Reading a nanobody interface on the phosphatase SixA

The starting design is a 119-residue nanobody (VHH) modelled against SixA, a phosphohistidine phosphatase from Pseudomonas. All structures and binding changes here are computed predictions, not observations.

Target sequence: MRLWLLRHGQAGPYVHTGDHLRELTERGRQEALHAAGHLLGEELDAILVSPYVRAQQTADLVHGALGRAAALITLDGITPDDDPREALRVLAERRERNLLVVSHQPLLGALAGLLVHGHLQQPVVFNTATLALLEGEMPLAGLMDLRALHHPPSH

Starting design: EVQLVESGGGLVQPGGSLTLSCAASGFTFEVHIMAWYRQAPGKKRELVAGIDYGGVIGYMDSVKGRFTISRDNAKNSVYLQMNSLRAEDTAVYYCATVLFSGGIKEKVWGQGTLVTVSS

Computed backbone of the complex, before any changes:
Amino acid sequence: MRLWLLRHGQAGPYVHTGDHLRELTERGRQEALHAAGHLLGEELDAILVSPYVRAQQTADLVHGALGRAAALITLDGITPDDDPREALRVLAERRERNLLVVSHQPLLGALAGLLVHGHLQQPVVFNTATLALLEGEMPLAGLMDLRALHHPPSH
Amino acid sequence: EVQLVESGGGLVQPGGSLTLSCAASGFTFEVHIMAWYRQAPGKKRELVAGIDYGGVIGYMDSVKGRFTISRDNAKNSVYLQMNSLRAEDTAVYYCATVLFSGGIKEKVWGQGTLVTVSS
């Protein structure tokens, strides 16, 4: 399987109304579209996305850039503070061969590290809109390989 | 020395059951993923089932609901319970793990055990 992991684009500062409602900045939208460039020509089967607004906006930009062919599915268990082992368990039940997950730190770094290294002690670094490609037979701890890590351009 | 020794293969009729075992030594078993692979004649070796250190399990689609992987960390062993066997399950079955040494990720295999499903 091919597993793409994307951290949402840059978002605005914390607002008292709720962290889950923070929106992408203009820079964050540009970062998301840049990341989508690495996905051109991919036949994604699905996009799994956190319910948080900044992740939803990131996924929508990527989905639109790729022609909206993939299923776009909100998944509750991939928010910033969710358990990476539970997220792994959910992914292990999926059957998609080419899958994009749009989520957050620290979850994505922990999940990527778990899949590649087999433990939680070496998380992968994700900047906003960092896109990682993992490949392997199944999404189990230590059974995936990190094939690519695309950071957005610096300012 | 890392060793993986499979056992429990044999001849079985369609619809039958078989339990494969793999005894592991030479590494810290409880912190590594264990997996079963199979290779049918003229085919590529394919992952059948895996169980990671935290007990998360994955199955290939064609065996889901029929096969059960389990591990016993006290005995350094991994098992594959195969039920409702079909002719297409005929293969050499390999126990495998993934080790990390000096920044190198290496898949390690046993010698394999033959499963023949035939009338």

Numbering is sequential along each chain and follows no antibody scheme. The binder sits over the target's loop from E137 to M144 and the neighbouring helices. In CDR1, I33 rests on target L140 and L143. In CDR2, D52 hydrogen bonds to the backbone of target A141, Y53 lies against target L114 and A141, and V56 meets target L88, R89 and L140.

In CDR3, F100 leans on target H117, while K105 hydrogen bonds to the backbone of target V116, G142 and M144. Binder K105 and K107 form salt bridges with target D145 and E137, respectively. Framework residues Y37 and L47 together cover target E137 and M138, and binder D61 pairs with target R95, which also lies near the like charge of binder K64.

Each step edits the template, meaning the best design so far, and is compared with it.

Step 1. For the G50L+I57F variant, predicted affinity falls sharply. In the template, both CDR2 residues only graze target L140, and I57 also brushes target A92. The variant has no reliable pose. A leucine may not fit where glycine was, but the two edits cannot be judged separately. The template stays.

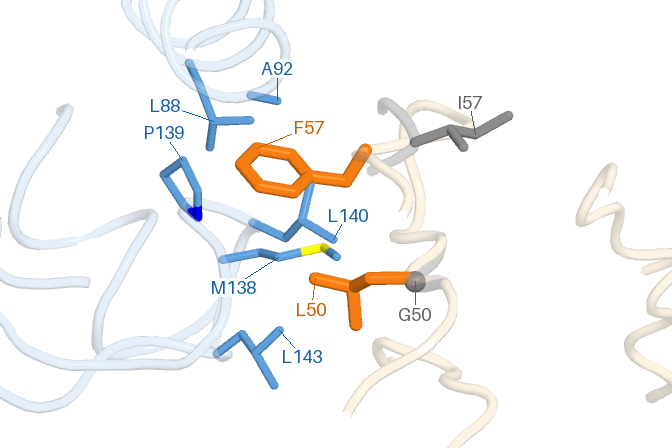
G50L+I57F laid onto the template's pose near target A92, M138 and L140, with old side chains gray, new ones orange and target residues blue. Here and below, any dashes link polar atoms that lie close in one sampled model; the text follows the consensus of the predictions, so the two can differ.

Step 2. The pair G50Y+F100Y is predicted to underperform the template by a wide margin. Binder F100, which lies on target H117, gains only a hydroxyl, whereas G50 gains a whole ring beside target L140. Crowding at position 50 is again plausible, though no dependable complex is available to show it. Neither edit is kept.

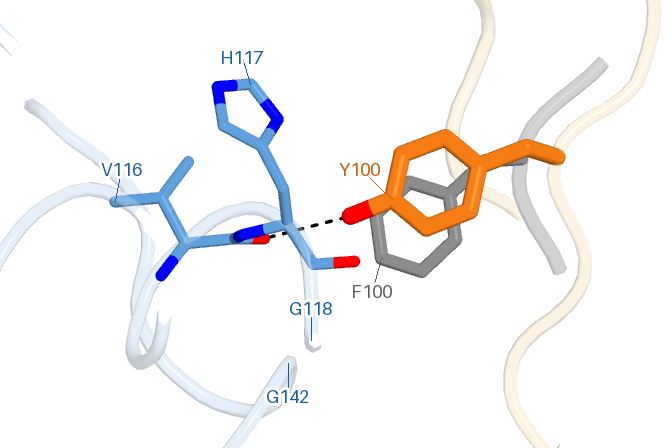
F100Y with target V116, H117, G118 and G142.

Step 3. D52F+F100S produces looser predicted binding than the template. Binder S100 hydrogen bonds to target H117 and Q122 and, through its backbone, to target H119. Binder F52 lies against target L88, L114 and A141 but lacks the aspartate's hydrogen bond to A141, and packing shifts around binder I33, L47 and Y53. The new contacts apparently do not repay what is lost, and the pair is dropped.

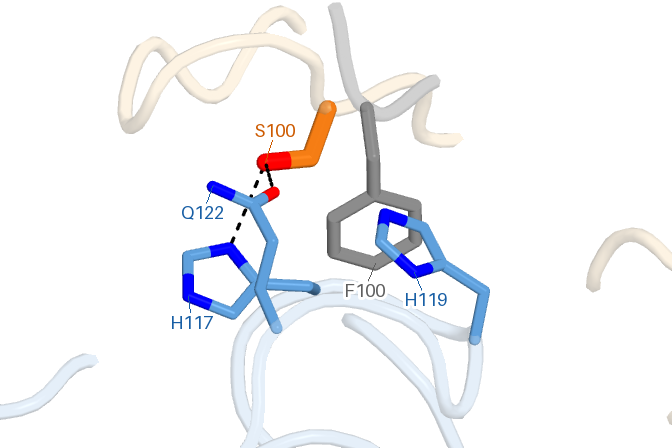
F100S with target H117, H119 and Q122, the old binder laid onto the new pose.

Step 4. With D52T+K105Y, modelled affinity worsens greatly. Both original residues hydrogen bond to the target's backbone, and K105 also pairs with target D145. Tyrosine cannot supply that charge, and threonine lacks the carboxylate. Either loss could explain why the variant cannot be placed with confidence. The template is unchanged.

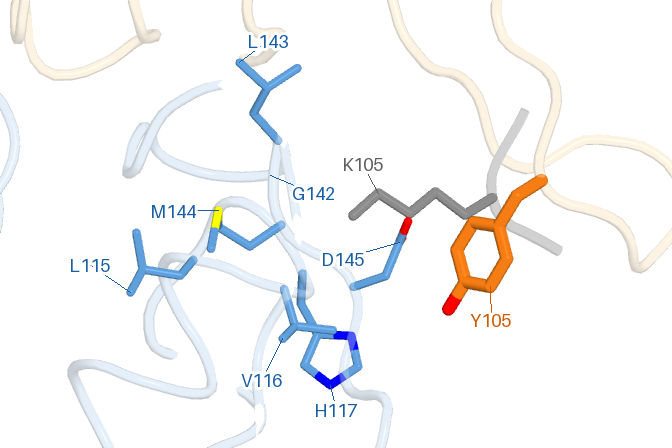
K105Y laid onto the template's pose, with target V116, G142, M144 and D145.

Step 5. For D52E alone, predicted affinity falls. The longer acid forms a salt bridge with target R85 but gives up the backbone hydrogen bond to target A141. Binder Y53 trades its packing for a hydrogen bond to target R85. At target E137, binder L47 gains a backbone hydrogen bond while K107 loses its salt bridge. Since charge is conserved, side-chain length seems to matter, and D52 stays.

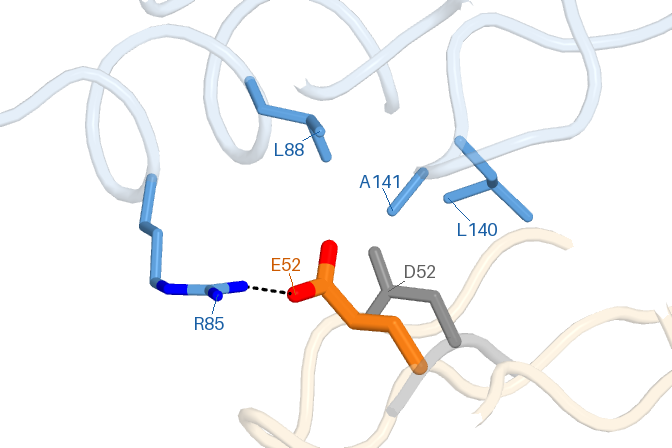
D52E with target R85, L88, L140 and A141.

Step 6. I57K roughly matches the template in the predictions. Isoleucine and lysine alike only skim target A92 and L140, which suggests that this position is peripheral enough to accept a charge. The edit is not carried forward.

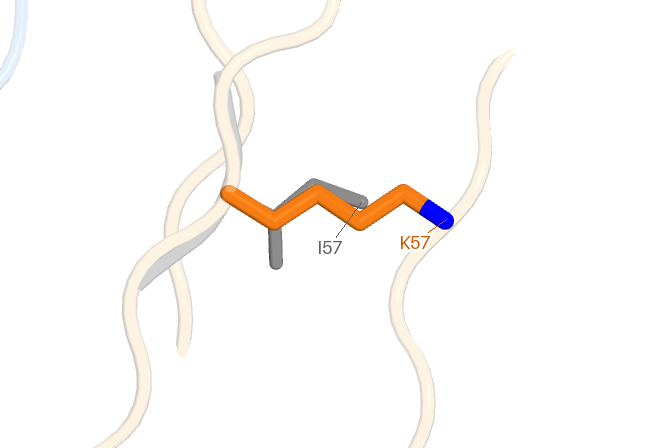
I57K, with no target residue near enough to draw.

Step 7. K105W produces much looser predicted binding, and is discarded. No trustworthy pose emerges, so the explanation must come from the template. There, the lysine's flexible chain ends in an ammonium group that can donate hydrogen bonds to backbone carbonyls while pairing with target D145. A bulky, neutral indole probably cannot do the same job. This single edit shows that changing K105 is enough to cause a large loss.

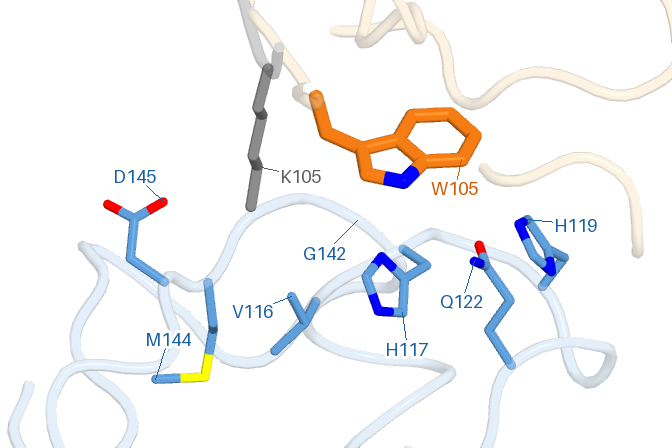
K105W with target V116, H117, G142, M144 and D145.

Step 8. With F100W, predicted affinity improves. The phenylalanine rests on target H117, whereas the tryptophan makes only light contact with target V116 and H117. A larger aromatic surface may suit this spot, but the contacts do not explain the gain. F100W enters the template.

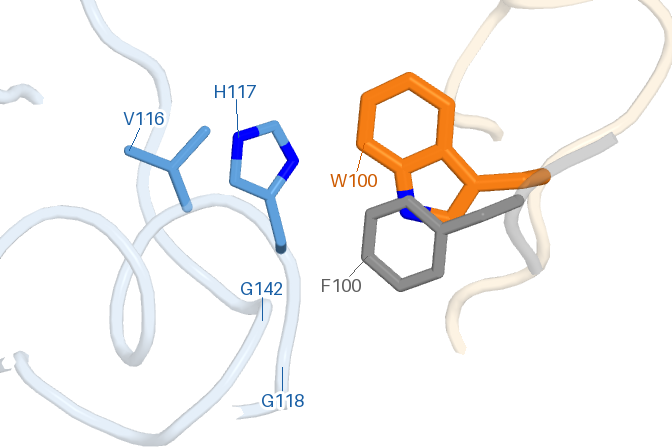
F100W with target V116, H117, G118 and G142.

Step 9. For the D52S variant, computed affinity falls steeply. In the current template, D52 both hydrogen bonds to the backbone of target A141 and forms a salt bridge with target R85. Serine is shorter and neutral, and the variant finds no reliable pose. Together with D52E, this suggests a need for aspartate's particular reach and chemistry. D52 is retained.

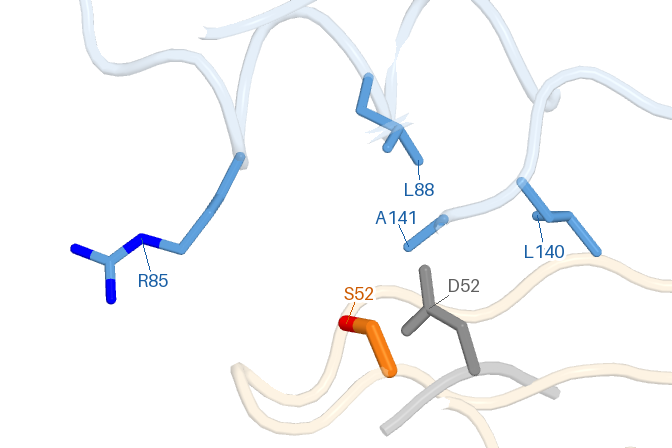
D52S with target R85, L88, L140 and A141.

Step 10. The set E30S+V31L+S101I is predicted to outperform the template. None of the original residues touches the target steadily, and afterwards only L31 brushes it, at G118. Direct contacts therefore do not account for the result. An effect on the shape or charge of CDR1 and CDR3 is possible, with no single edit to credit. All three are carried forward.

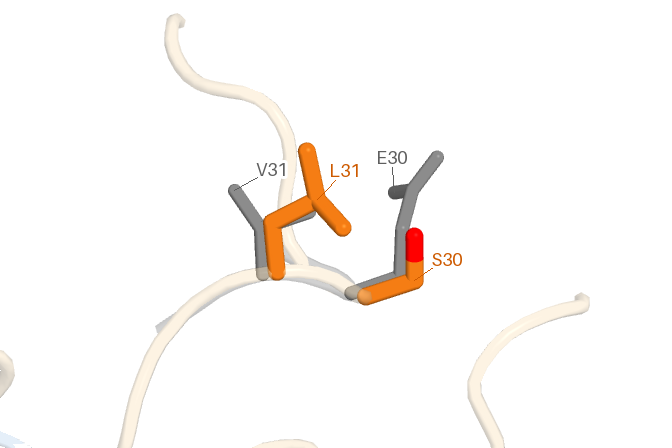
E30S+V31L, with no target residue near enough to draw.

Step 11. I33L+Y53S produces tighter predicted binding. Binder residue 33 shifts from target L140 and L143 to G142 and L143. At position 53, the ring that lay on target L114 and A141 gives way to a serine that just reaches target G118. Leucine may fit the loop better, or the smaller residue may ease the seating of CDR2. Both edits join the template.

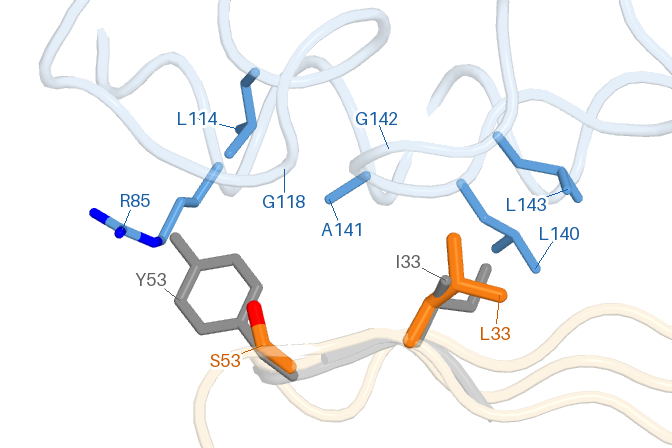
I33L+Y53S with target L114, G118 and L140 to L143.

Step 12. With V56W+G58F+K105M, expected affinity worsens severely. Methionine resembles lysine in shape but cannot reproduce its hydrogen bonds or salt bridge. The other edits add large rings where binder V56 meets target L88, R89 and L140 and where G58 skirts target M138 and L140. Without a credible pose, lost polar contacts and crowding both remain possible causes. None of the edits is kept.

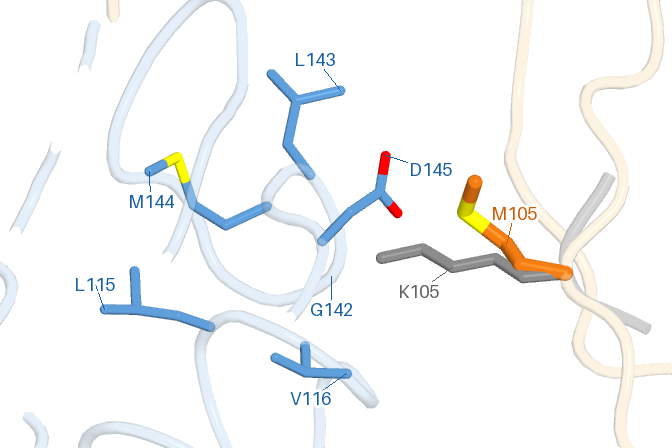
K105M laid onto the template's pose, with target V116, G142, M144 and D145.

Step 13. For L33V+V98Q+W100H, predicted affinity falls. The shorter V33 only grazes target G142 and L143, which L33 covers. Binder Q98 makes closer contact with target L143, and H100 still lies on target H117. Looser packing at position 33 is a reasonable inference, although the new amide and the smaller ring may contribute. The template stands.

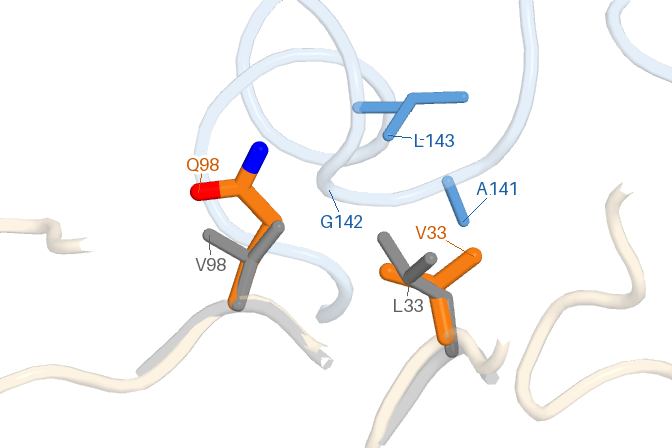
L33V+V98Q with target A141, G142 and L143.

Step 14. The pair D52Y+I57E is predicted to fall far short of the template. Binder Y52 lies against target R85, L114 and A141 without the backbone hydrogen bond, while E57 remains marginal. Binder Y37 and V56 also lose their packing against target E137 and L140, respectively. The earlier single edits make position 52 the likelier cause, but an acid at 57 is not tested alone. Both edits are set aside.

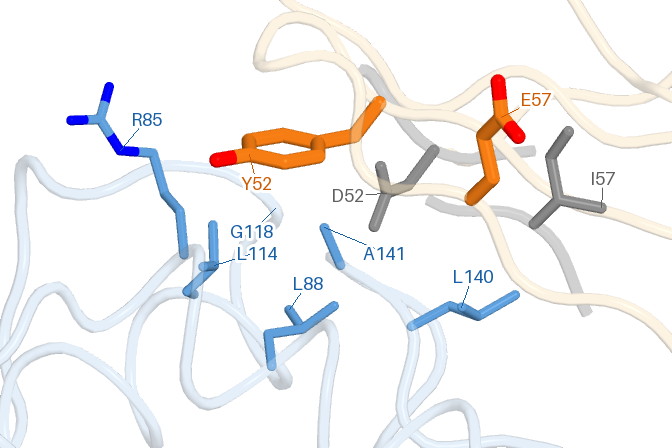
D52Y+I57E with target R85, L114, L140 and A141.

Step 15. G55Y+V56K produces much looser modelled binding. Binder K56 meets the same target residues as valine, L88, R89 and L140, and Y55 loses only the glycine's faint touch on R89. These contacts hardly explain so large a drop. A positive charge beside an arginine and leucines may be costly, or the CDR2 turn may need glycine's flexibility. The template stays.

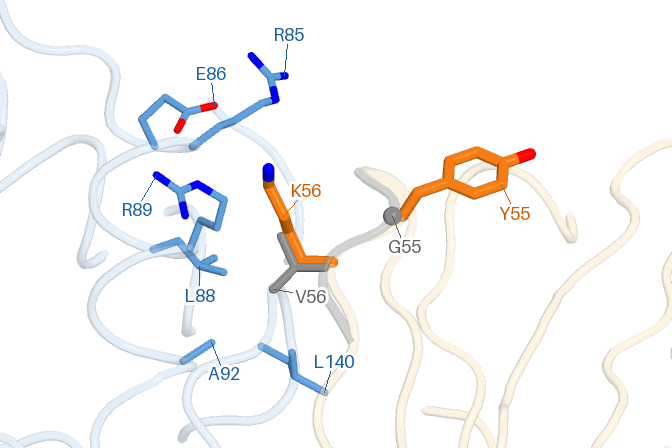
G55Y+V56K with target R85, L88, R89 and L140.

Step 16. With L33V+G58Q, predicted affinity worsens. Binder Q58 hydrogen bonds to the backbone of target A92 and lies against A92, M138 and L140, and binder D52 also gains contact with target L140. Meanwhile, V33 rests on target L140 instead of G142 and L143. Both variants containing L33V lose ground, which points toward the valine without isolating it. Neither edit is adopted.

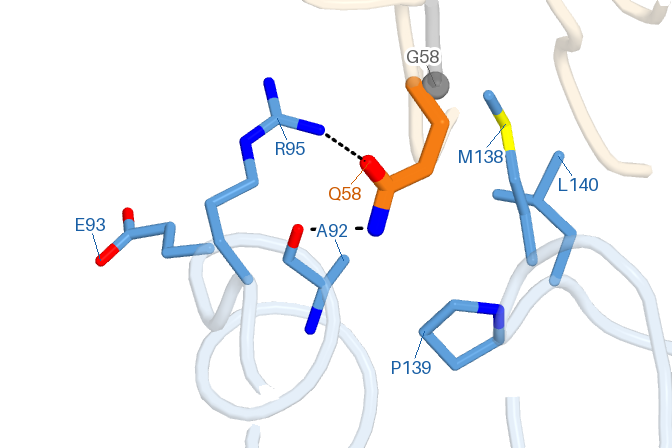
G58Q with target A92, R95, M138 and L140.

Step 17. For G50N+Y59V, computed affinity falls sharply. In the template, binder G50 and Y59 lightly touch target L140 and M138, respectively, and the variant yields no dependable pose. Leucine, tyrosine and now asparagine at position 50 all accompany large losses. This suggests there is little room for a side chain, although each comes with a second edit. The template is unchanged.

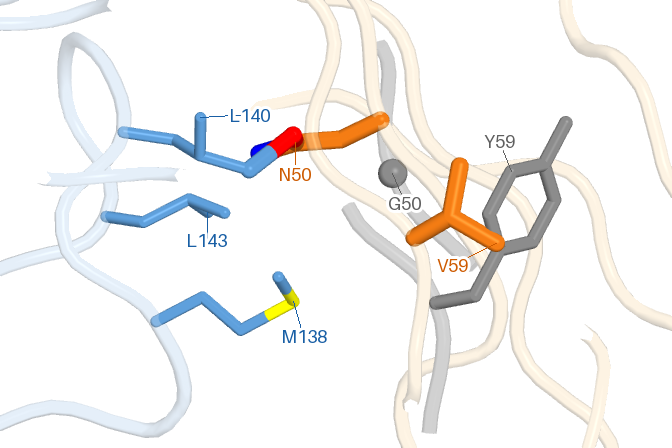
G50N+Y59V with target M138, L140 and L143.

The best design overall is the template from step 11, carrying E30S+V31L+I33L+Y53S+F100W+S101I. It is predicted to bind far better than the starting design, and its interface is modelled with confidence.

Final design: EVQLVESGGGLVQPGGSLTLSCAASGFTFSLHLMAWYRQAPGKKRELVAGIDSGGVIGYMDSVKGRFTISRDNAKNSVYLQMNSLRAEDTAVYYCATVLWIGGIKEKVWGQGTLVTVSS

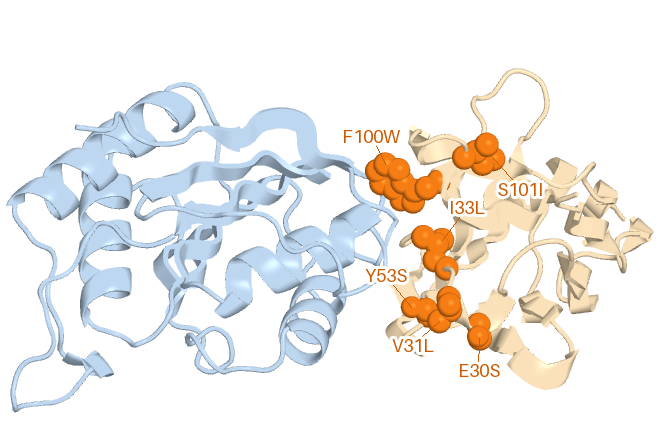
The final complex, with the target pale blue, the binder pale orange and the side chains that differ from the start as orange spheres.

What does SixA want from this binder? The predictions favor precise polar contacts with the backbone in and around the target's loop. Aspartate at binder position 52 bonds to target A141, and lysine at 105 bonds to target V116, G142 and M144 while pairing with D145. Binder Y37, L47 and K107 hold the E137 end of that loop, though no edit tests them.

Around these contacts, the predictions favor tryptophan at 100 beside target H117. On the evidence of combined edits, they also favor leucine at 33 against target G142 and L143, a small serine at 53, and a compact, nonpolar valine at 56 against target L88, R89 and L140. Binder S30, L31 and I101 help as a group despite almost no contact.

The predictions argue against replacing binder D52 or K105 and, less directly, against shortening L33, putting a positive charge at 56, or adding side chains at G50, G55 and G58. In this series, new contacts do not improve a design that gives up the backbone hydrogen bond at position 52.